# A nanobody against a cyanobacterial DUF433 protein

The starting design was a 125-residue nanobody set against a mostly helical face of a DUF433 domain-containing protein from Cyanophyceae.

Target sequence: MQIQDYFNFLAPDDIRIKGSRIGIESVLYEYIYRAKTPEEIAEQFETITLEDVYATILYYIFNPLGFNQR

Starting nanobody: QVQLQESGGGTVQPGGSLKLSCSAAPESSLSDYAMGWFRQAPGQEREFVAGIIAFIPLTYYADSVKGRFTISRDNAMNAVYLQMNSVKAEDTAVYYCAAASGIGKEGVRNNIEYWGQGTQVTVSS

All structures and outcomes here were computed, and none was measured. Numbering runs sequentially along each chain, not by an antibody scheme.

The interface was largely hydrophobic. In CDR2, I53, F55, I56 and L58 gathered around target Y54, while binder Y60 lay against target I3, L58, Y59 and F62. Target F62 also met A34 of CDR1, framework residues F38 and F48, and I112 of CDR3. Elsewhere in CDR3, I103 reached target Y31, P38, Y54 and I57, and the backbones of V108 and R109 hydrogen-bonded to target Y60.

Each round changed the running best, initially this design, and was compared with it.

## Round 1: I53N and S101L

I53N with S101L lowered predicted affinity. I53 had rested against target Y54, I57 and L58, while S101 in CDR3 had no consistent partner. An amide may suit that greasy patch poorly, but the variant could not be placed reliably, and the starting design stayed.

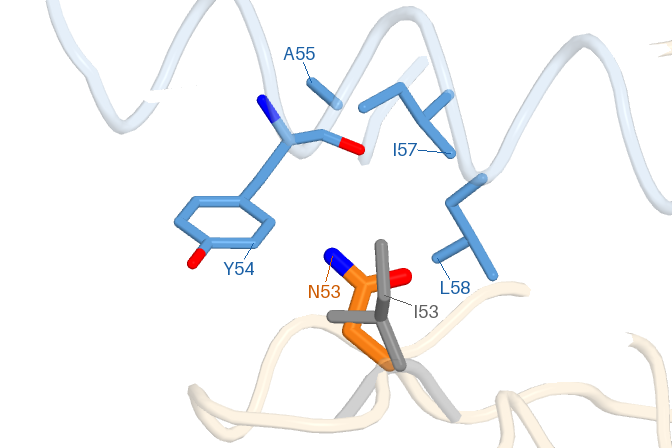
I53N laid onto the earlier pose by target Y54, A55, I57 and L58, with the old side chain gray, the new one orange and the target blue. Here and below, any dashes link polar atoms that lie close in one sampled model; a bond that most other predictions lack is treated as absent in the text.

## Round 2: I56Y and G107N

Variant I56Y/G107N showed a gain in predicted affinity and became the running best. Isoleucine 56 had touched only target Y54; tyrosine kept that contact and added target E51. In CDR3, position 107 gave up a faint contact with target I32, and A34 lost target F62. The ring's wider coverage of the helix is the likelier benefit, though neither change was tested alone.

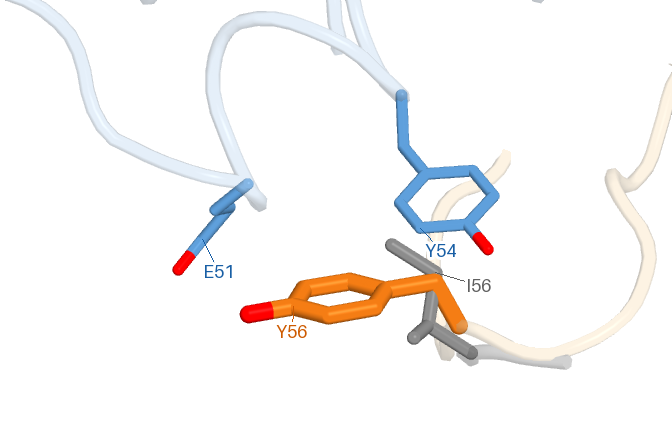
I56Y beside target E51 and Y54.

## Round 3: I52P, I103T and N111W

With I52P, I103T and N111W introduced, predicted binding was severely impaired, and the set was dropped. In the running best, I52 skimmed target L58 and F62, I103 met target Y31, and N111 hydrogen-bonded to the backbone of target Y60 and I61. No dependable pose emerged. Tryptophan cannot reproduce an amide's bonding, and proline may have distorted the start of CDR2.

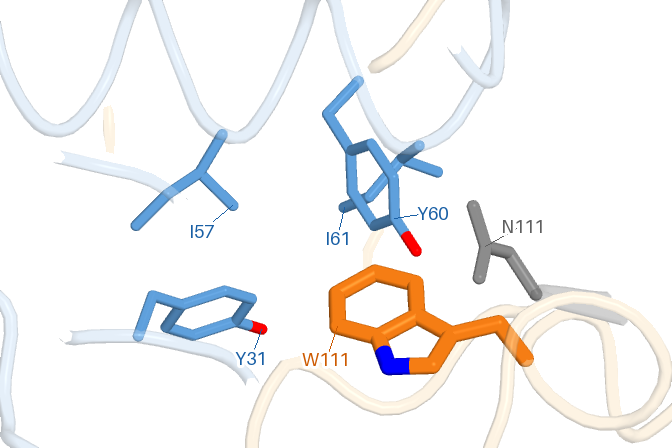
N111W laid onto the earlier pose near target Y31, I57, Y60 and I61.

## Round 4: L58P, V108R and N111L

Applying L58P, V108R and N111L sent predicted binding down, so none was kept. Binder L58 had contacted target Y6, Y54 and A55, and V108 target I32 and Y60. The new arrangement was uncertain, but leucine at 111 has no side-chain hydrogen bonds to offer, and proline could have bent CDR2.

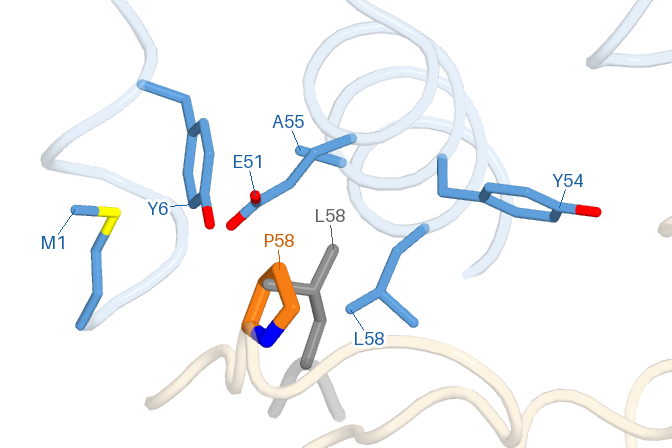
L58P among target M1, Y6, E51, Y54, A55 and L58.

## Round 5: G51T and Y56R

G51T with Y56R cut predicted affinity sharply and was discarded. G51 had lain just within reach of target L58 and F62, perhaps leaving little room for threonine. Arginine might in principle pair with target E51, but it replaced the ring lying against target Y54, and no credible complex was modelled.

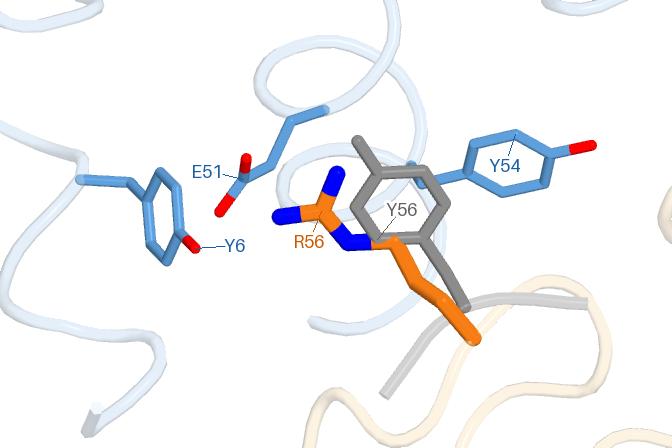
Y56R laid onto the earlier pose near target Y6, E51 and Y54.

## Round 6: A34V, I53V and Y56L

Variant A34V/I53V/Y56L came out with a loss in predicted affinity and was set aside. A34 had been touching target I61, while I53 and Y56 flanked target Y54. All three positions stayed nonpolar, yet the pose became unreliable, which suggests that shape mattered as well as hydrophobicity.

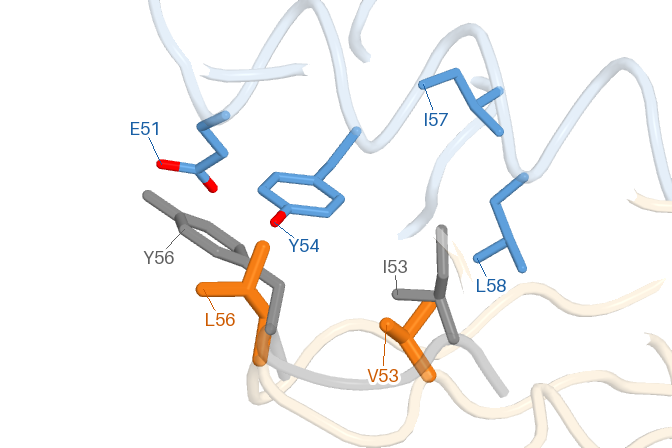
I53V and Y56L with target E51, Y54, I57 and L58.

## Round 7: G36L and G104S

Introducing G36L and G104S badly impaired predicted binding, and the running best stood. G36 in CDR1 had grazed target F62, and the backbone of G104 had hydrogen-bonded to target Y31. Leucine may have crowded the space around that phenylalanine, though without a trustworthy pose this is a guess.

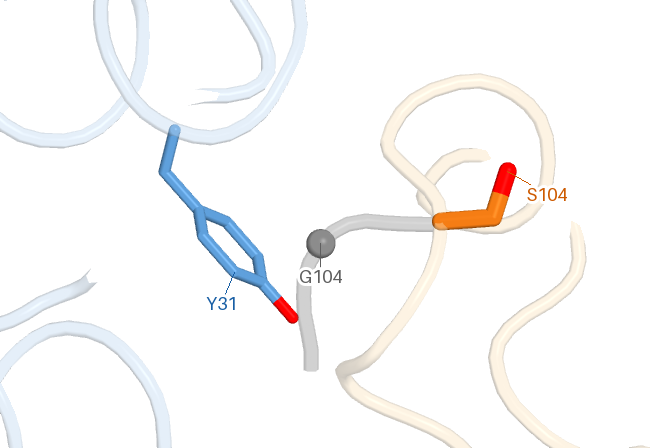
G104S laid onto the earlier pose beside target Y31.

## Round 8: I53S and I103L

When I53S and I103L were applied, predicted binding stayed about flat, and neither was adopted. Serine kept target L58 but lost target Y54 and I57, and leucine only brushed target Y31. Meanwhile binder P57 and T59 gained backbone hydrogen bonds with target M1, possibly offsetting the lost packing.

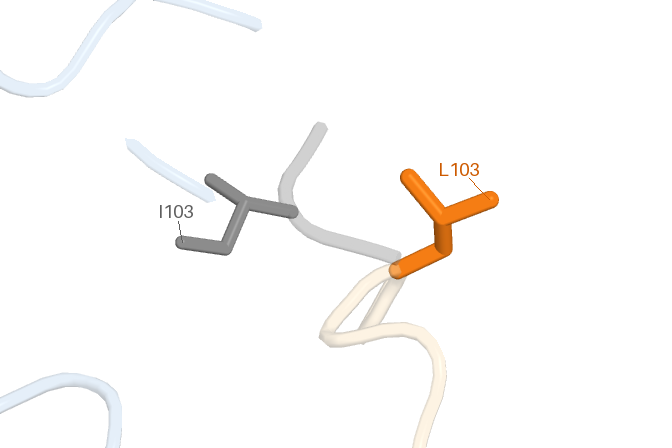
I103L with the old binder laid onto the new pose and no target residue near enough to draw.

## Round 9: I53G and Y60F

I53G with Y60F left predicted affinity roughly unchanged and was not carried forward. Glycine retained only a trace of contact with target L58. Phenylalanine held target I3, Q4, Y59, F62 and N63 but lost target L58, and framework K66 let go of target Q2. Apparently neither the side chain at 53 nor the hydroxyl at 60 was indispensable.

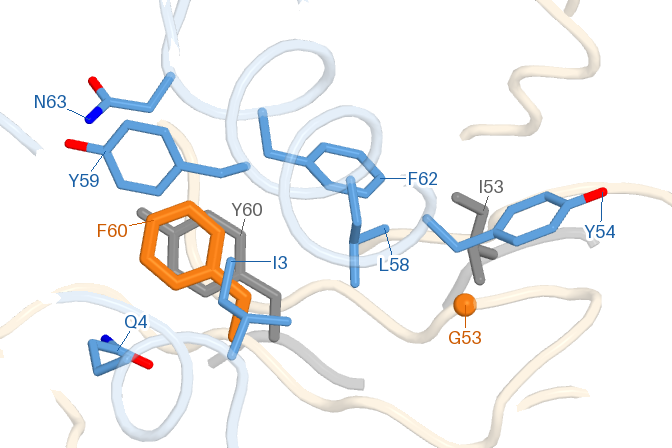
Y60F and I53G with target I3, Q4, Y54, L58, Y59, F62 and N63.

## Round 10: I53V and V108S

For I53V/V108S, the comparison showed a loss in predicted affinity, and the pair was dropped. The pose was too uncertain to read. Since position 53 had tolerated even glycine, the cost may have come from losing valine's packing against target I32 and Y60, or from how the changes combined.

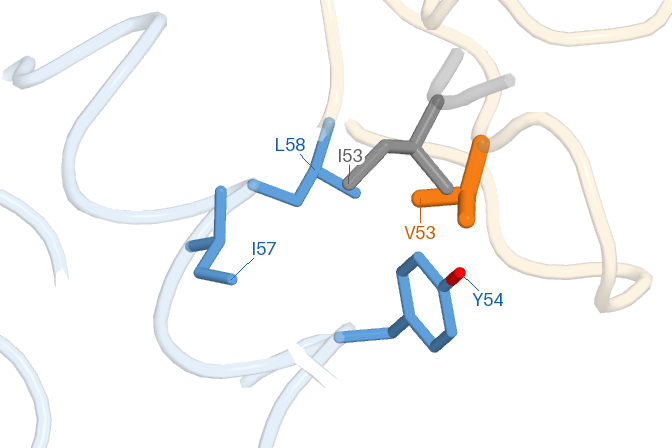
I53V near target Y54, I57 and L58.

## Round 11: A54P and Y56F

Once A54P and Y56F were introduced, predicted binding weakened, so both were left behind. Position 54 lost its light touch on target Y54, while phenylalanine kept target E51 and Y54 and added L50. Binder I103 traded target Y31 for I57 and I61, and V108 picked up target Y31. These contacts do not explain the decline; the proline or the missing hydroxyl might.

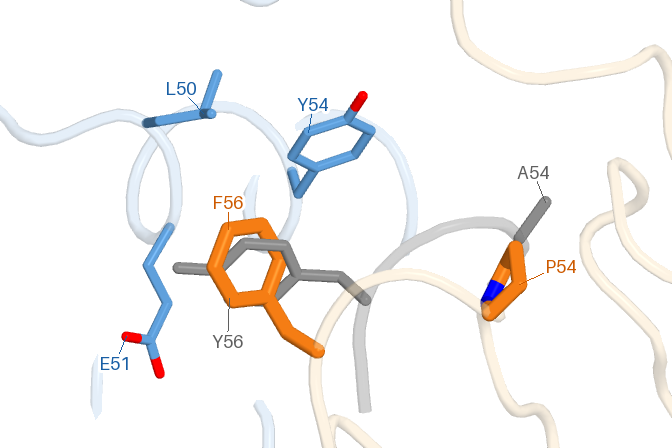
Y56F and A54P with target L50, E51 and Y54.

## Round 12: I53N, Y56I and L58I

Applying I53N, Y56I and L58I drove predicted binding far down, and the variant was rejected. All three original side chains had touched target Y54. No pose could be trusted, but undoing the tyrosine while placing an amide nearby plausibly weakened that cluster.

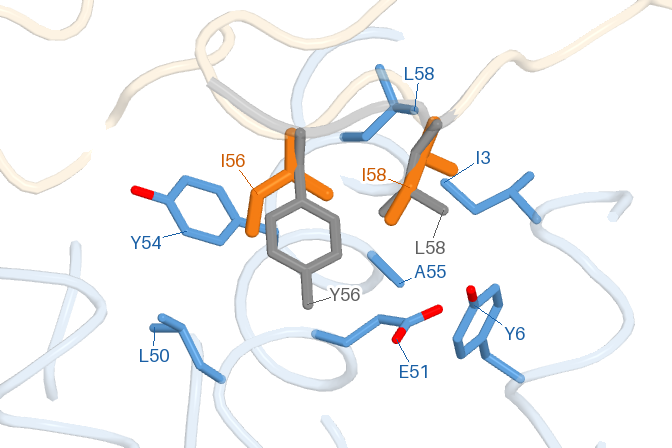
L58I and Y56I laid onto the earlier pose by target I3, Y6, L50, E51, Y54, A55 and L58.

## Round 13: M35I, I53N and Y56I

M35I, I53N and Y56I together brought a steep fall in predicted affinity and were discarded. M35 in CDR1 had only marginal contact with target F62. Again the binder found no settled position, and the repeat casts suspicion on the shared I53N/Y56I pair beside target Y54.

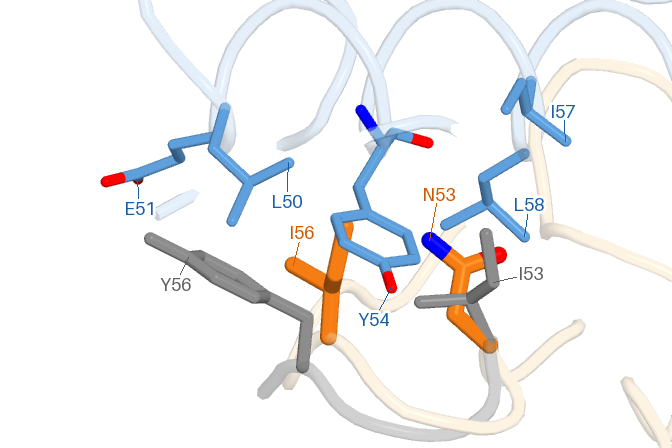
Y56I and I53N laid onto the earlier pose by target L50, E51, Y54, I57 and L58.

## Round 14: Y56R and G104T

Variant Y56R/G104T showed a large loss in predicted affinity and was not retained. It removed the ring from target E51 and Y54 and put a branched residue where glycine had bonded to target Y31. The placement was unreliable, as with the previous arginine at 56, so the two effects could not be separated.

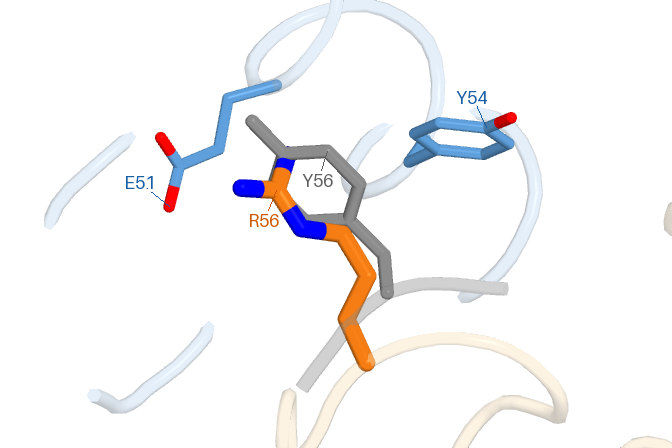
Y56R beside target E51 and Y54.

## Round 15: Y60W, I103V and G104W

With Y60W, I103V and G104W in place, predicted binding was impaired, and the running best held. Tryptophan 60 kept the tyrosine's partners and added a hydrogen bond to target Q4. W104 had no lasting contact, but the backbones of G102 and V103 bonded to target Y31. V103 also reached target P38, and A34 regained target F62. The richer contacts leave the loss unexplained.

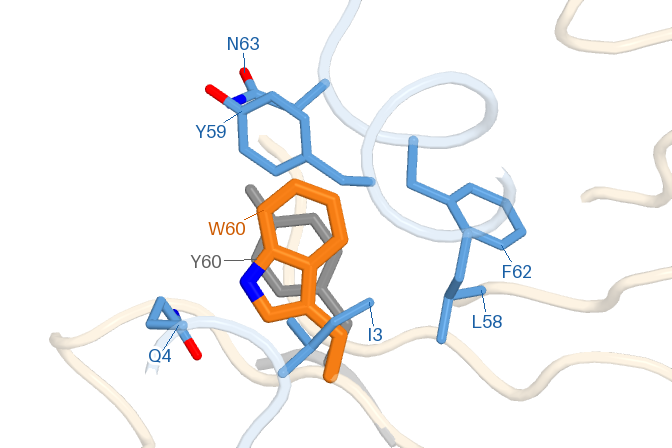
Y60W among target I3, Q4, L58, Y59, F62 and N63.

## Round 16: G36E, Y60F and V108D

Predicted binding dropped steeply when G36E, Y60F and V108D were applied, and they were abandoned. No convincing pose remained. Y60F had been tolerated earlier, so the acids are likelier causes: one would sit near target F62 and the other where valine met target I32 and Y60, both costly places to bury a charge.

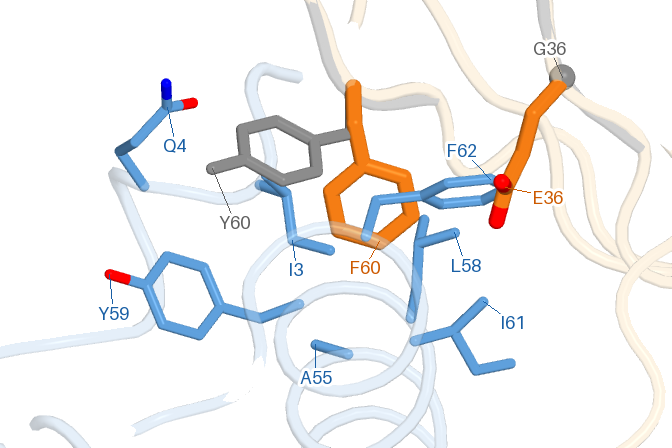
Y60F and G36E laid onto the earlier pose by target I3, Q4, A55, L58, Y59, I61 and F62.

## Round 17: L58I, G104A and E106V

L58I, G104A and E106V raised predicted affinity, giving a new running best. Isoleucine kept target Y6, Y54 and A55 and added target I3 and L58, while binder P57 and T59 formed backbone hydrogen bonds with target M1. Positions 103 and 104 lost target Y31, K66 lost target Q2, and position 106 in CDR3 had no steady partner before or after. A snugger CDR2 is a reasonable explanation, though not an isolated one.

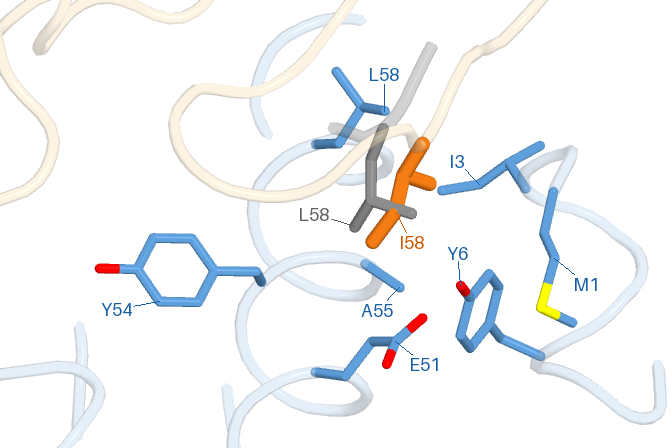
L58I among target M1, I3, Y6, E51, Y54, A55 and L58.

## Round 18: Y60D, G102I and V108R

Variant Y60D/G102I/V108R showed a gain in predicted affinity and became the running best. G102 had made no consistent contact, but isoleucine lay against target Y54 and I57 and bonded through its backbone to target Y31. A104 now met target Y31 and A35, and A34 regained target F62. Aspartate 60 kept target I3 and L58 but lost Y59 and F62, and position 108 gave up a faint contact with target Y60. The new CDR3 packing probably outweighed those losses.

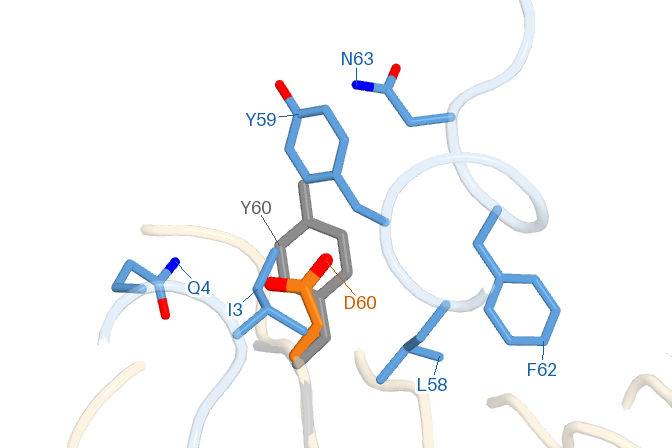
Y60D with target I3, Q4, L58, Y59, F62 and N63.

## The resulting design

The round 18 design was the best overall, with a confidently modelled interface and far better predicted binding than the start. It carried I56Y, L58I, Y60D, G102I, G104A, E106V, G107N and V108R.

Final nanobody: QVQLQESGGGTVQPGGSLKLSCSAAPESSLSDYAMGWFRQAPGQEREFVAGIIAFYPITDYADSVKGRFTISRDNAMNAVYLQMNSVKAEDTAVYYCAAASIIAKVNRRNNIEYWGQGTQVTVSS

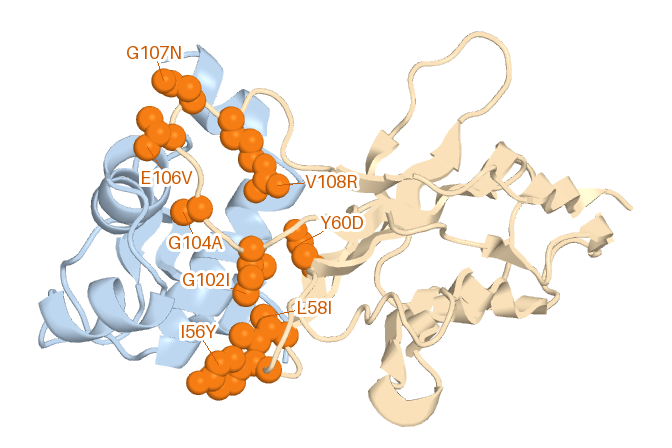
The whole final complex, with the target pale blue, the binder pale orange and side chains that differ from the start as orange spheres.

## What this target wants

The predictions favor hydrophobic coverage of the target helix around Y54, I57 and L58. That means tyrosine at binder position 56, reaching target L50, E51 and Y54, and isoleucines at 58 and 102, with I53 and F55 alongside. At the target's N-terminus, they favor backbone hydrogen bonds from binder P57 and T59.

Around target I61 and F62, the preferred designs kept nonpolar A34, F38, F48, A100 and I112, with the amide of N111 bonding to the target backbone. Small alanine at 104 fitted against target Y31 and A35. Binder position 60 did not need a ring, and 108 accepted arginine once it lay clear of the target.

The predictions argue against new prolines in CDR2, larger residues at G36 or G51, asparagine or valine at 53, and replacing Y56 or N111. Every change came with others, so these preferences are inferences from combinations.